# Side chains at the interface of a minibinder and a RelE/ParE toxin

A tryptophan on one of the target's helices marked this binding site, with hydrophobic residues around it and charged ones nearby. The target was a type II toxin-antitoxin system RelE/ParE family toxin from Eubacteriales, and the binder was a 70-residue helical minibinder. Every structure and outcome here was computed, and none was measured.

Target sequence: MKILYTYHDLGGDAIKQFLQTLHPKQQERLLWFITMLLLPRDTIGKPPVKHFQMDRYRRLFELRDKYKTTLSRVIFTYDSKGNVIILEAFIKNHKRKTDAALETALAKLRRIEHDPAQFLLKIDTPDLVKQIV

Starting binder: NKKLAELYEQLADANTAEVLGLVKQIVAEQARDSGKDDKADNERVIKELAALRLEFNKIKDEAKAQGLSN

Computed backbone of the complex, before any changes:
Amino acid sequence: MKILYTYHDLGGDAIKQFLQTLHPKQQERLLWFITMLLLPRDTIGKPPVKHFQMDRYRRLFELRDKYKTTLSRVIFTYDSKGNVIILEAFIKNHKRKTDAALETALAKLRRIEHDPAQFLLKIDTPDLVKQIV
Amino acid sequence: NKKLAELYEQLADANTAEVLGLVKQIVAEQARDSGKDDKADNERVIKELAALRLEFNKIKDEAKAQGLSN
């Protein structure tokens, strides 16, 4: 199993607070999809993930879910070992939300690369599931 | 592939009894979509994905039984 990380700082982390704002069904669906990302890439088919093709964003991926009318997005990257780093999460209501989130995700990634001890937090996936359910 | 997306959504909602059947359908649909049918690899993927979903359900059910909440 790969390791799950999140960006975090004094204001909180990229994923836990976001999940707590969602309908319980969408919380569970996103947690399950995140859990699936931790399998080796060749083990299963793709969950609903987008890989951005523009050069600026080529390190970034977007986990996507729709529940009723709520479009949830989680932006993440892989480290050199294939572990998952969550950078940003948001509700998509306009294209500009995605563009802003991609820029925020890049800034967070640069902070992680500069000072991982301050900005990179390992998430215990079982504990995350317990906290949200 | 629209069928795969529907199956992954169903697996995300599956109870313990539904997991194995849905995982088998996902693997069968992936084999059809890719044109590749490696039966030994298919069995490995079925076991790994089913075990992961069953463990996820177990953690979820234990949290509810203990009264854990945000």

The tryptophan, Trp32, initially touched Leu11 on the binder's first helix and Leu49, Leu52, Arg53 and Phe56 on its third. Each variant was built from and compared with the baseline, meaning the best design up to that point.

1. Y8L+V45H had a negative predicted effect and was set aside. On helix 1, Tyr8 had rested against the target's Met36, Gly45 and Lys46 and hydrogen-bonded to the Gly45 backbone, whereas leucine merely touched Gly45. On helix 3, His45 exchanged valine's contact with target Ile44 for packing and a backbone hydrogen bond at Asp42. Losing the aromatic ring may have outweighed that gain, though neither substitution was tested alone.

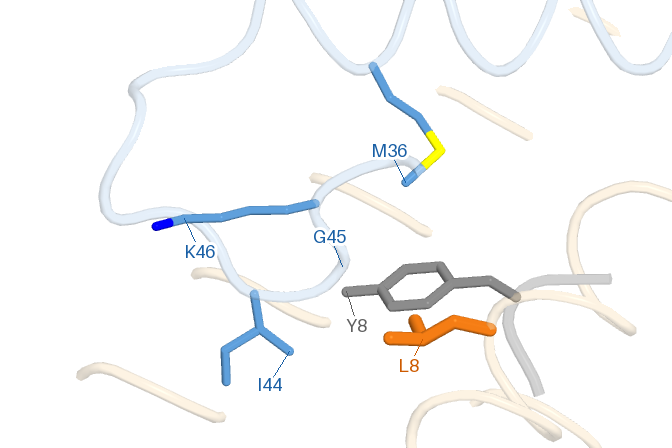
Y8L near target Met36, Ile44, Gly45 and Lys46, with the old side chain gray, the new one orange and target residues blue. Here and below, any dashes link polar atoms that lie close in one sampled model; some don't hold up in repeat predictions, and the text doesn't count them.

2. K64D+N70I was predicted to be severely damaging, so the baseline stood. Lys64 on helix 3 had contacted target Val133, while the loop residue Asn70 only grazed the target. The variant could not be placed reliably. Aspartate may have been repelled by the target's nearby Glu28, but the isoleucine's share was unknown.

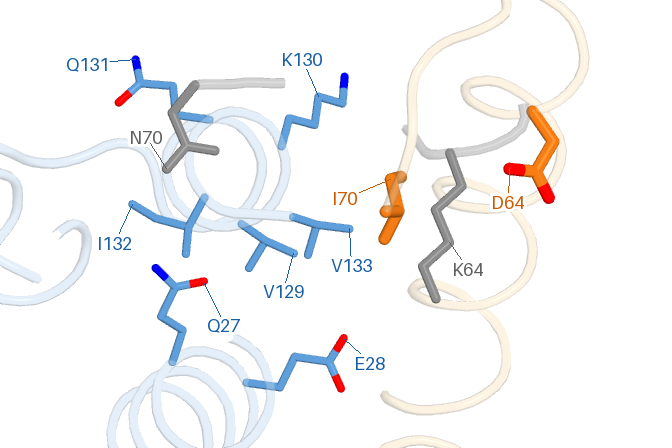
K64D+N70I laid onto the earlier design's pose, near target Gln27, Glu28, Gln131, Ile132 and Val133.

3. R44K+V45K was favored by the calculation and became the baseline. On helix 3, position 44 lost its faint contact with target Thr43, and Lys45 only brushed Thr43 where valine had packed against both Thr43 and Ile44. These thinner contacts did not explain the gain, although a new salt bridge between binder Lys64 and target Glu28 may have helped.

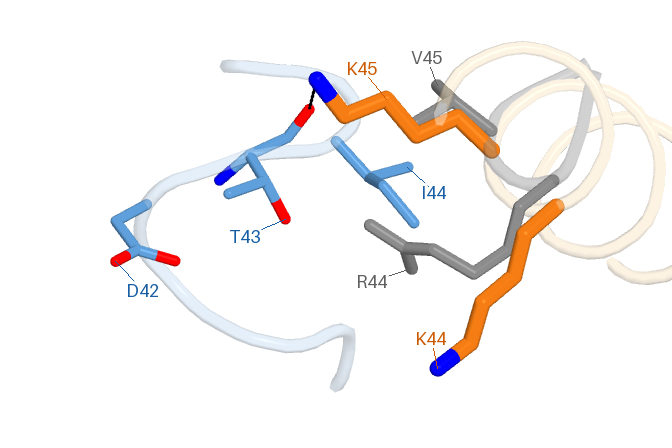
R44K+V45K beside target Asp42, Thr43 and Ile44.

4. A12E+R53V was predicted to destabilize the complex greatly and was dropped. Ala12 on helix 1 had fitted against target Arg29 and Phe33, and Arg53 on helix 3 had lain against Trp32. No dependable binding arrangement remained. Glutamate could have crowded the alanine's space, or valine could have been a poor partner for the tryptophan.

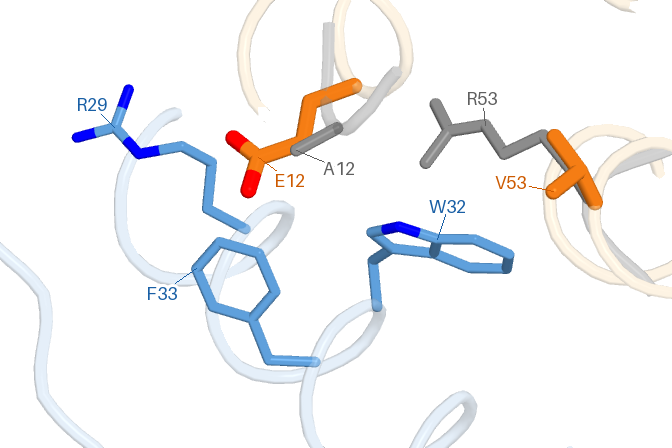
A12E+R53V laid onto the earlier design's pose, with target Arg29, Trp32 and Phe33.

5. For R53M+K64W, the predicted effect was strongly negative, and neither substitution was kept. The pair replaced the arginine on target Trp32 and the lysine that bridged to Glu28 and touched Val133, leaving the binder's placement uncertain. Both new side chains were sizeable but neutral, suggesting that bulk could not replace positive charge at one or both positions.

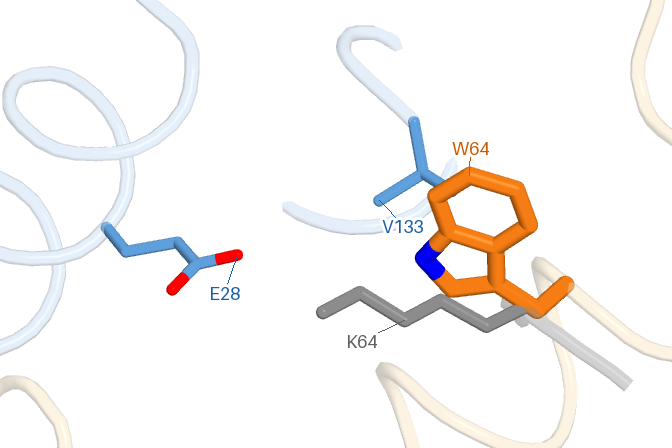
K64W beside target Glu28 and Val133.

6. L52K+R53K was predicted to stabilize the complex and was carried forward. Lys52 preserved leucine's contacts with target Trp32, Thr35 and Leu39, losing Met1, and Lys53 stayed against Trp32. Lysine's hydrocarbon stem can pack while its charged tip remains in water, which may explain the fit. The contacts gave no clear reason for the improvement.

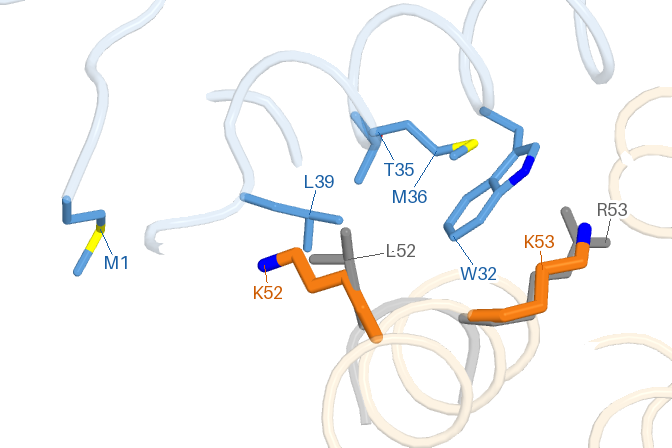
L52K+R53K among target Met1, Trp32, Thr35, Met36 and Leu39.

7. F56I+A63V was heavily disfavored by the calculation and went no further. On helix 3, Phe56 had packed against target Leu31, Trp32 and Val129; isoleucine gave up Leu31 and picked up Thr35. Val63 made fuller contact than alanine, meeting target Lys130 and Val133. Elsewhere, salt bridges from binder Asp13 to target Arg29 and from binder Lys64 to target Glu28 disappeared, perhaps reflecting a shifted fit.

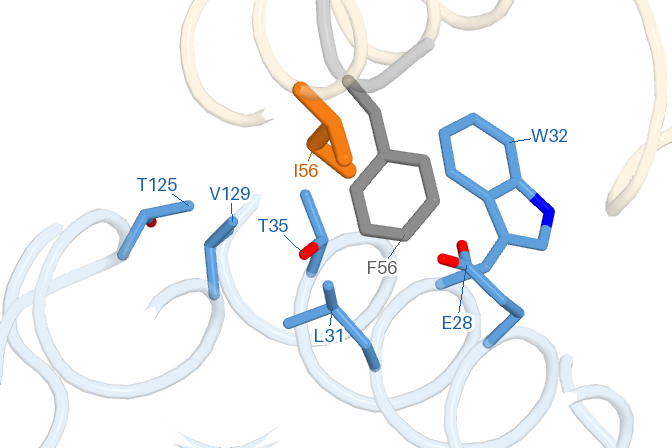
F56I with target Leu31, Trp32, Thr35 and Val129.

8. Y8H was predicted to be tolerated, with too little difference to change the baseline. Histidine retained the contact with target Met36 but lost tyrosine's contacts with Gly45 and Pro47. An aromatic ring against Met36 may therefore have been enough, a reading consistent with the leucine in variant 1, which lacked both the ring and that contact.

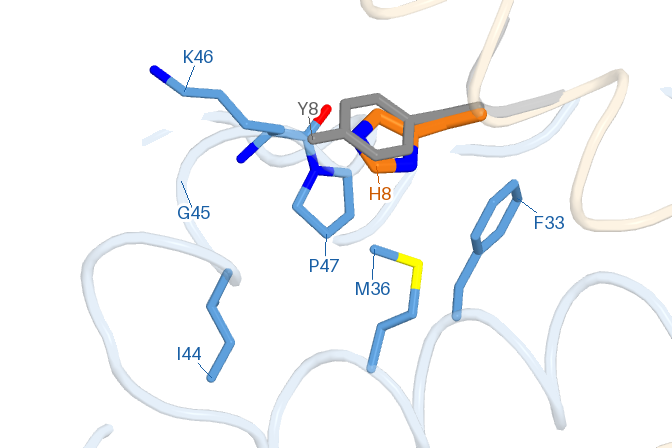
Y8H near target Phe33, Met36, Gly45 and Pro47.

9. F56I alone had a large negative predicted effect and was discarded. Isoleucine still touched target Trp32 and Val129 but again missed Leu31, and binder Lys64 again lost its salt bridge to target Glu28. This substitution was thus sufficient for a penalty like that of variant 7. A short, branched side chain apparently could not fill the space of a flat ring, despite being hydrophobic.

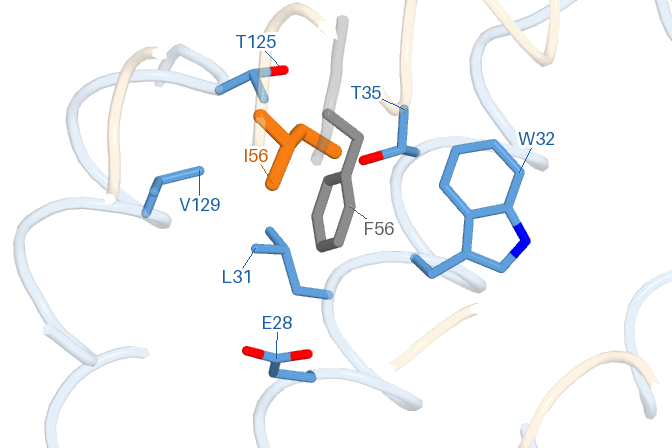
F56I beside target Glu28, Leu31, Trp32 and Val129.

10. E48D+K64M was predicted to be damaging, leaving the baseline in place. On helix 3, the shorter Asp48 lost a marginal contact with target Thr43. Met64 still met target Val133 but had no charge to pair with Glu28. Binder Ile26 and Val27 gained contacts with target Ile44, while binder Tyr8 and Glu9 parted from Met36 and Arg29, respectively. The lost salt bridges were a plausible cause, though the substitutions were not separated.

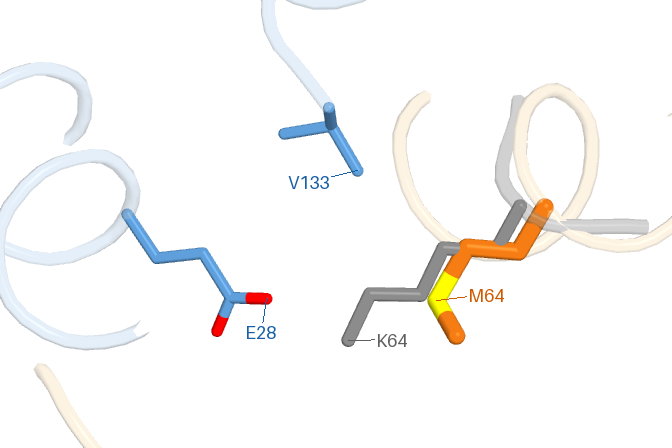
K64M with target Glu28 and Val133.

11. I59Y was disfavored by the calculation and was not adopted. On helix 3, Ile59 had nestled against target Pro126, Val129 and Lys130, but tyrosine reached only Pro126. The longer, more polar side chain seemed to match this helical surface less well than a compact aliphatic one.

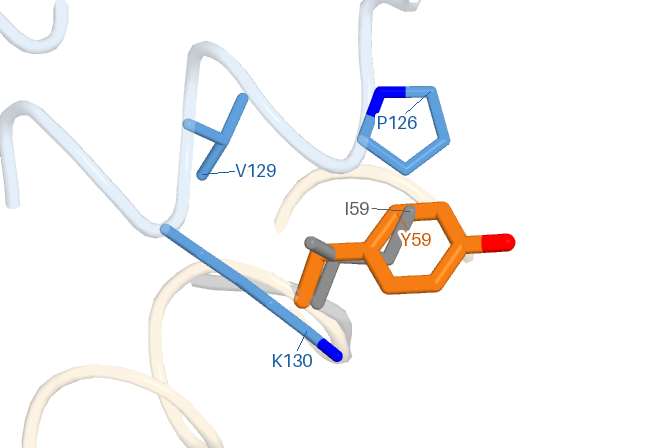
I59Y near target Pro126, Val129 and Lys130.

12. K53L was predicted to destabilize the complex severely, so lysine stayed. Lys53 had leaned on target Trp32, and with leucine no convincing binding mode emerged. Arginine and lysine both served here, whereas every variant with valine, methionine or leucine fared badly. That pattern suggested a need for a long, positive side chain, possibly for a cation–π interaction with the indole ring.

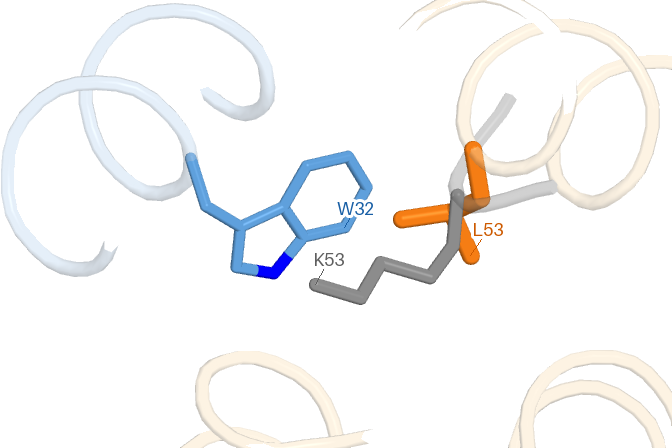
K53L beside target Trp32.

13. The predicted effect of L20I+K52L was roughly neutral, and the baseline was retained. Position 20 on helix 2 made no lasting target contact with either residue. Leu52 regained target Met1 while keeping Trp32, Thr35 and Leu39. Unlike its neighbor at 53, position 52 appeared to need hydrocarbon packing with or without a charge.

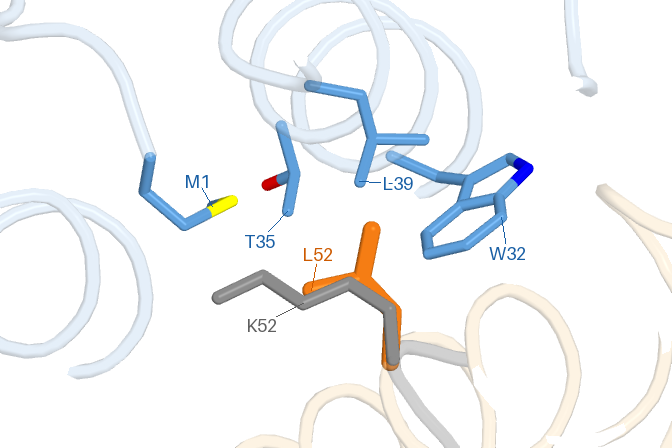
K52L among target Met1, Trp32, Thr35 and Leu39.

14. E9I+A12Y was strongly disfavored by the calculation and was abandoned. On helix 1, isoleucine removed the carboxylate that paired with target Arg29, while tyrosine put a large ring where alanine had sat against Trp32 and Phe33. The binder no longer had a well-defined position. Lost charge pairing, crowding or both could have been responsible.

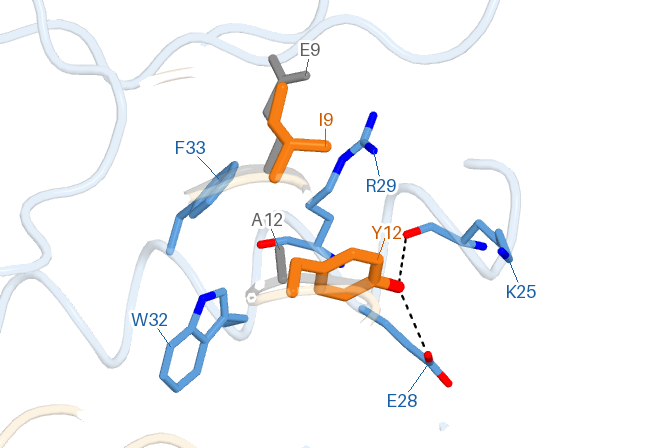
E9I+A12Y near target Lys25, Glu28, Arg29, Trp32 and Phe33.

15. E9D was predicted to be advantageous and entered the baseline. Like glutamate, aspartate formed a salt bridge with target Arg29 and lay near the similarly charged Asp65. The differences came elsewhere: binder Tyr8 traded target Gly45 for Pro48, binder Gln30 hydrogen-bonded to the Ile44 backbone, and binder Asp33 paired with Lys46. The shorter acid may have let the binder settle better against that target loop.

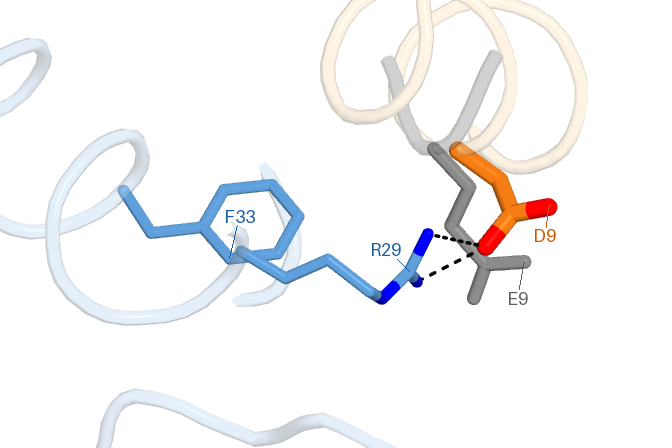
E9D beside target Arg29 and Phe33.

16. L4Y made essentially no predicted difference and was not carried forward. On helix 1, tyrosine lay against target Lys46, which leucine had only skimmed. Binder Tyr8 also met that lysine, but binder Gln30 lost its hydrogen bond to target Ile44, so the gains and the loss may have canceled.

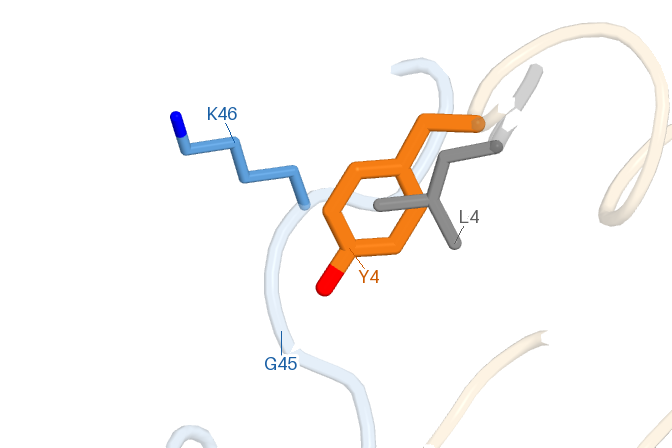
L4Y with target Gly45 and Lys46.

17. A12Y+K64P was predicted to be highly damaging and was rejected. No trustworthy arrangement of the complex was found. Tyrosine may have been too large for alanine's place against target Arg29 and Phe33. Proline removed the lysine that engaged target Glu28 and Val133, and could also have distorted helix 3. Either substitution might have caused the decline.

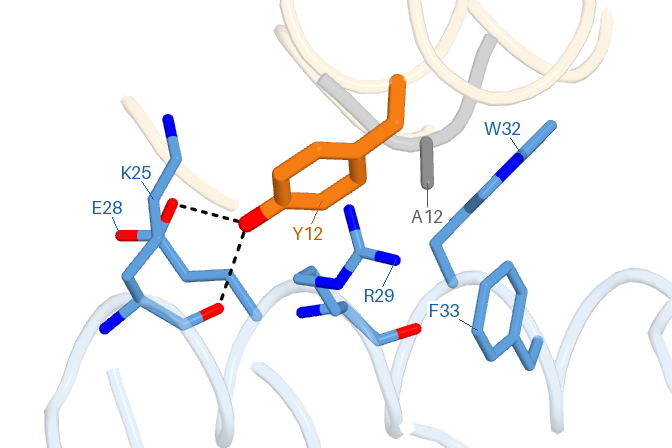
A12Y near target Lys25, Glu28, Arg29, Trp32 and Phe33.

The best design overall was variant 15, carrying E9D+R44K+V45K+L52K+R53K. The calculation favored it over the start by a wide margin and modelled its interface with confidence.

Final binder: NKKLAELYDQLADANTAEVLGLVKQIVAEQARDSGKDDKADNEKKIKELAAKKLEFNKIKDEAKAQGLSN

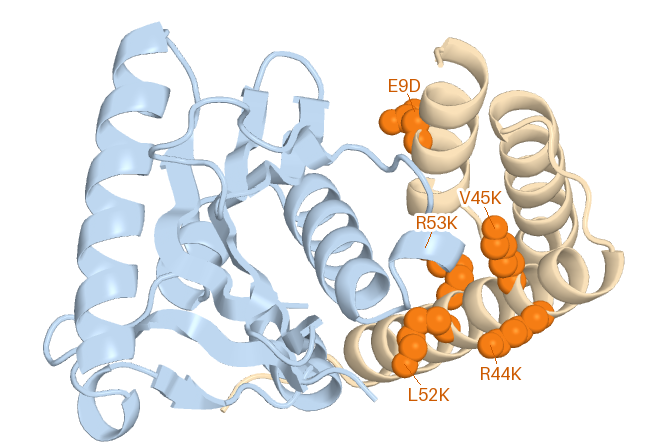
The whole final complex, with the target pale blue, the binder pale orange and side chains that differ from the start as orange spheres.

The predictions favored a binder built around target Trp32, enclosed by binder Leu11, Leu49 and positions 52, 53 and 56. Single substitutions gave the firmest lessons: a positive side chain at 53, phenylalanine over isoleucine at 56, and isoleucine over tyrosine at 59. Position 52 accepted lysine or leucine, and position 8 accepted tyrosine or histidine against target Met36.

Around that core, the favored design matched the target's charges. Binder Asp9, preferred to glutamate, paired with target Arg29, as did Asp13, which also reached Lys25. Binder Asp33 met target Lys46, and binder Lys60 and Lys64 met Glu28. Binder Gln30, Lys45 and Glu48 added hydrogen bonds along target Asp42 to Ile44.

The predictions argued most clearly against a neutral, hydrophobic residue at binder position 53 and against giving up the ring at 56. They also pointed toward keeping alanine at 12 and lysine at 64, although that evidence came only from paired substitutions.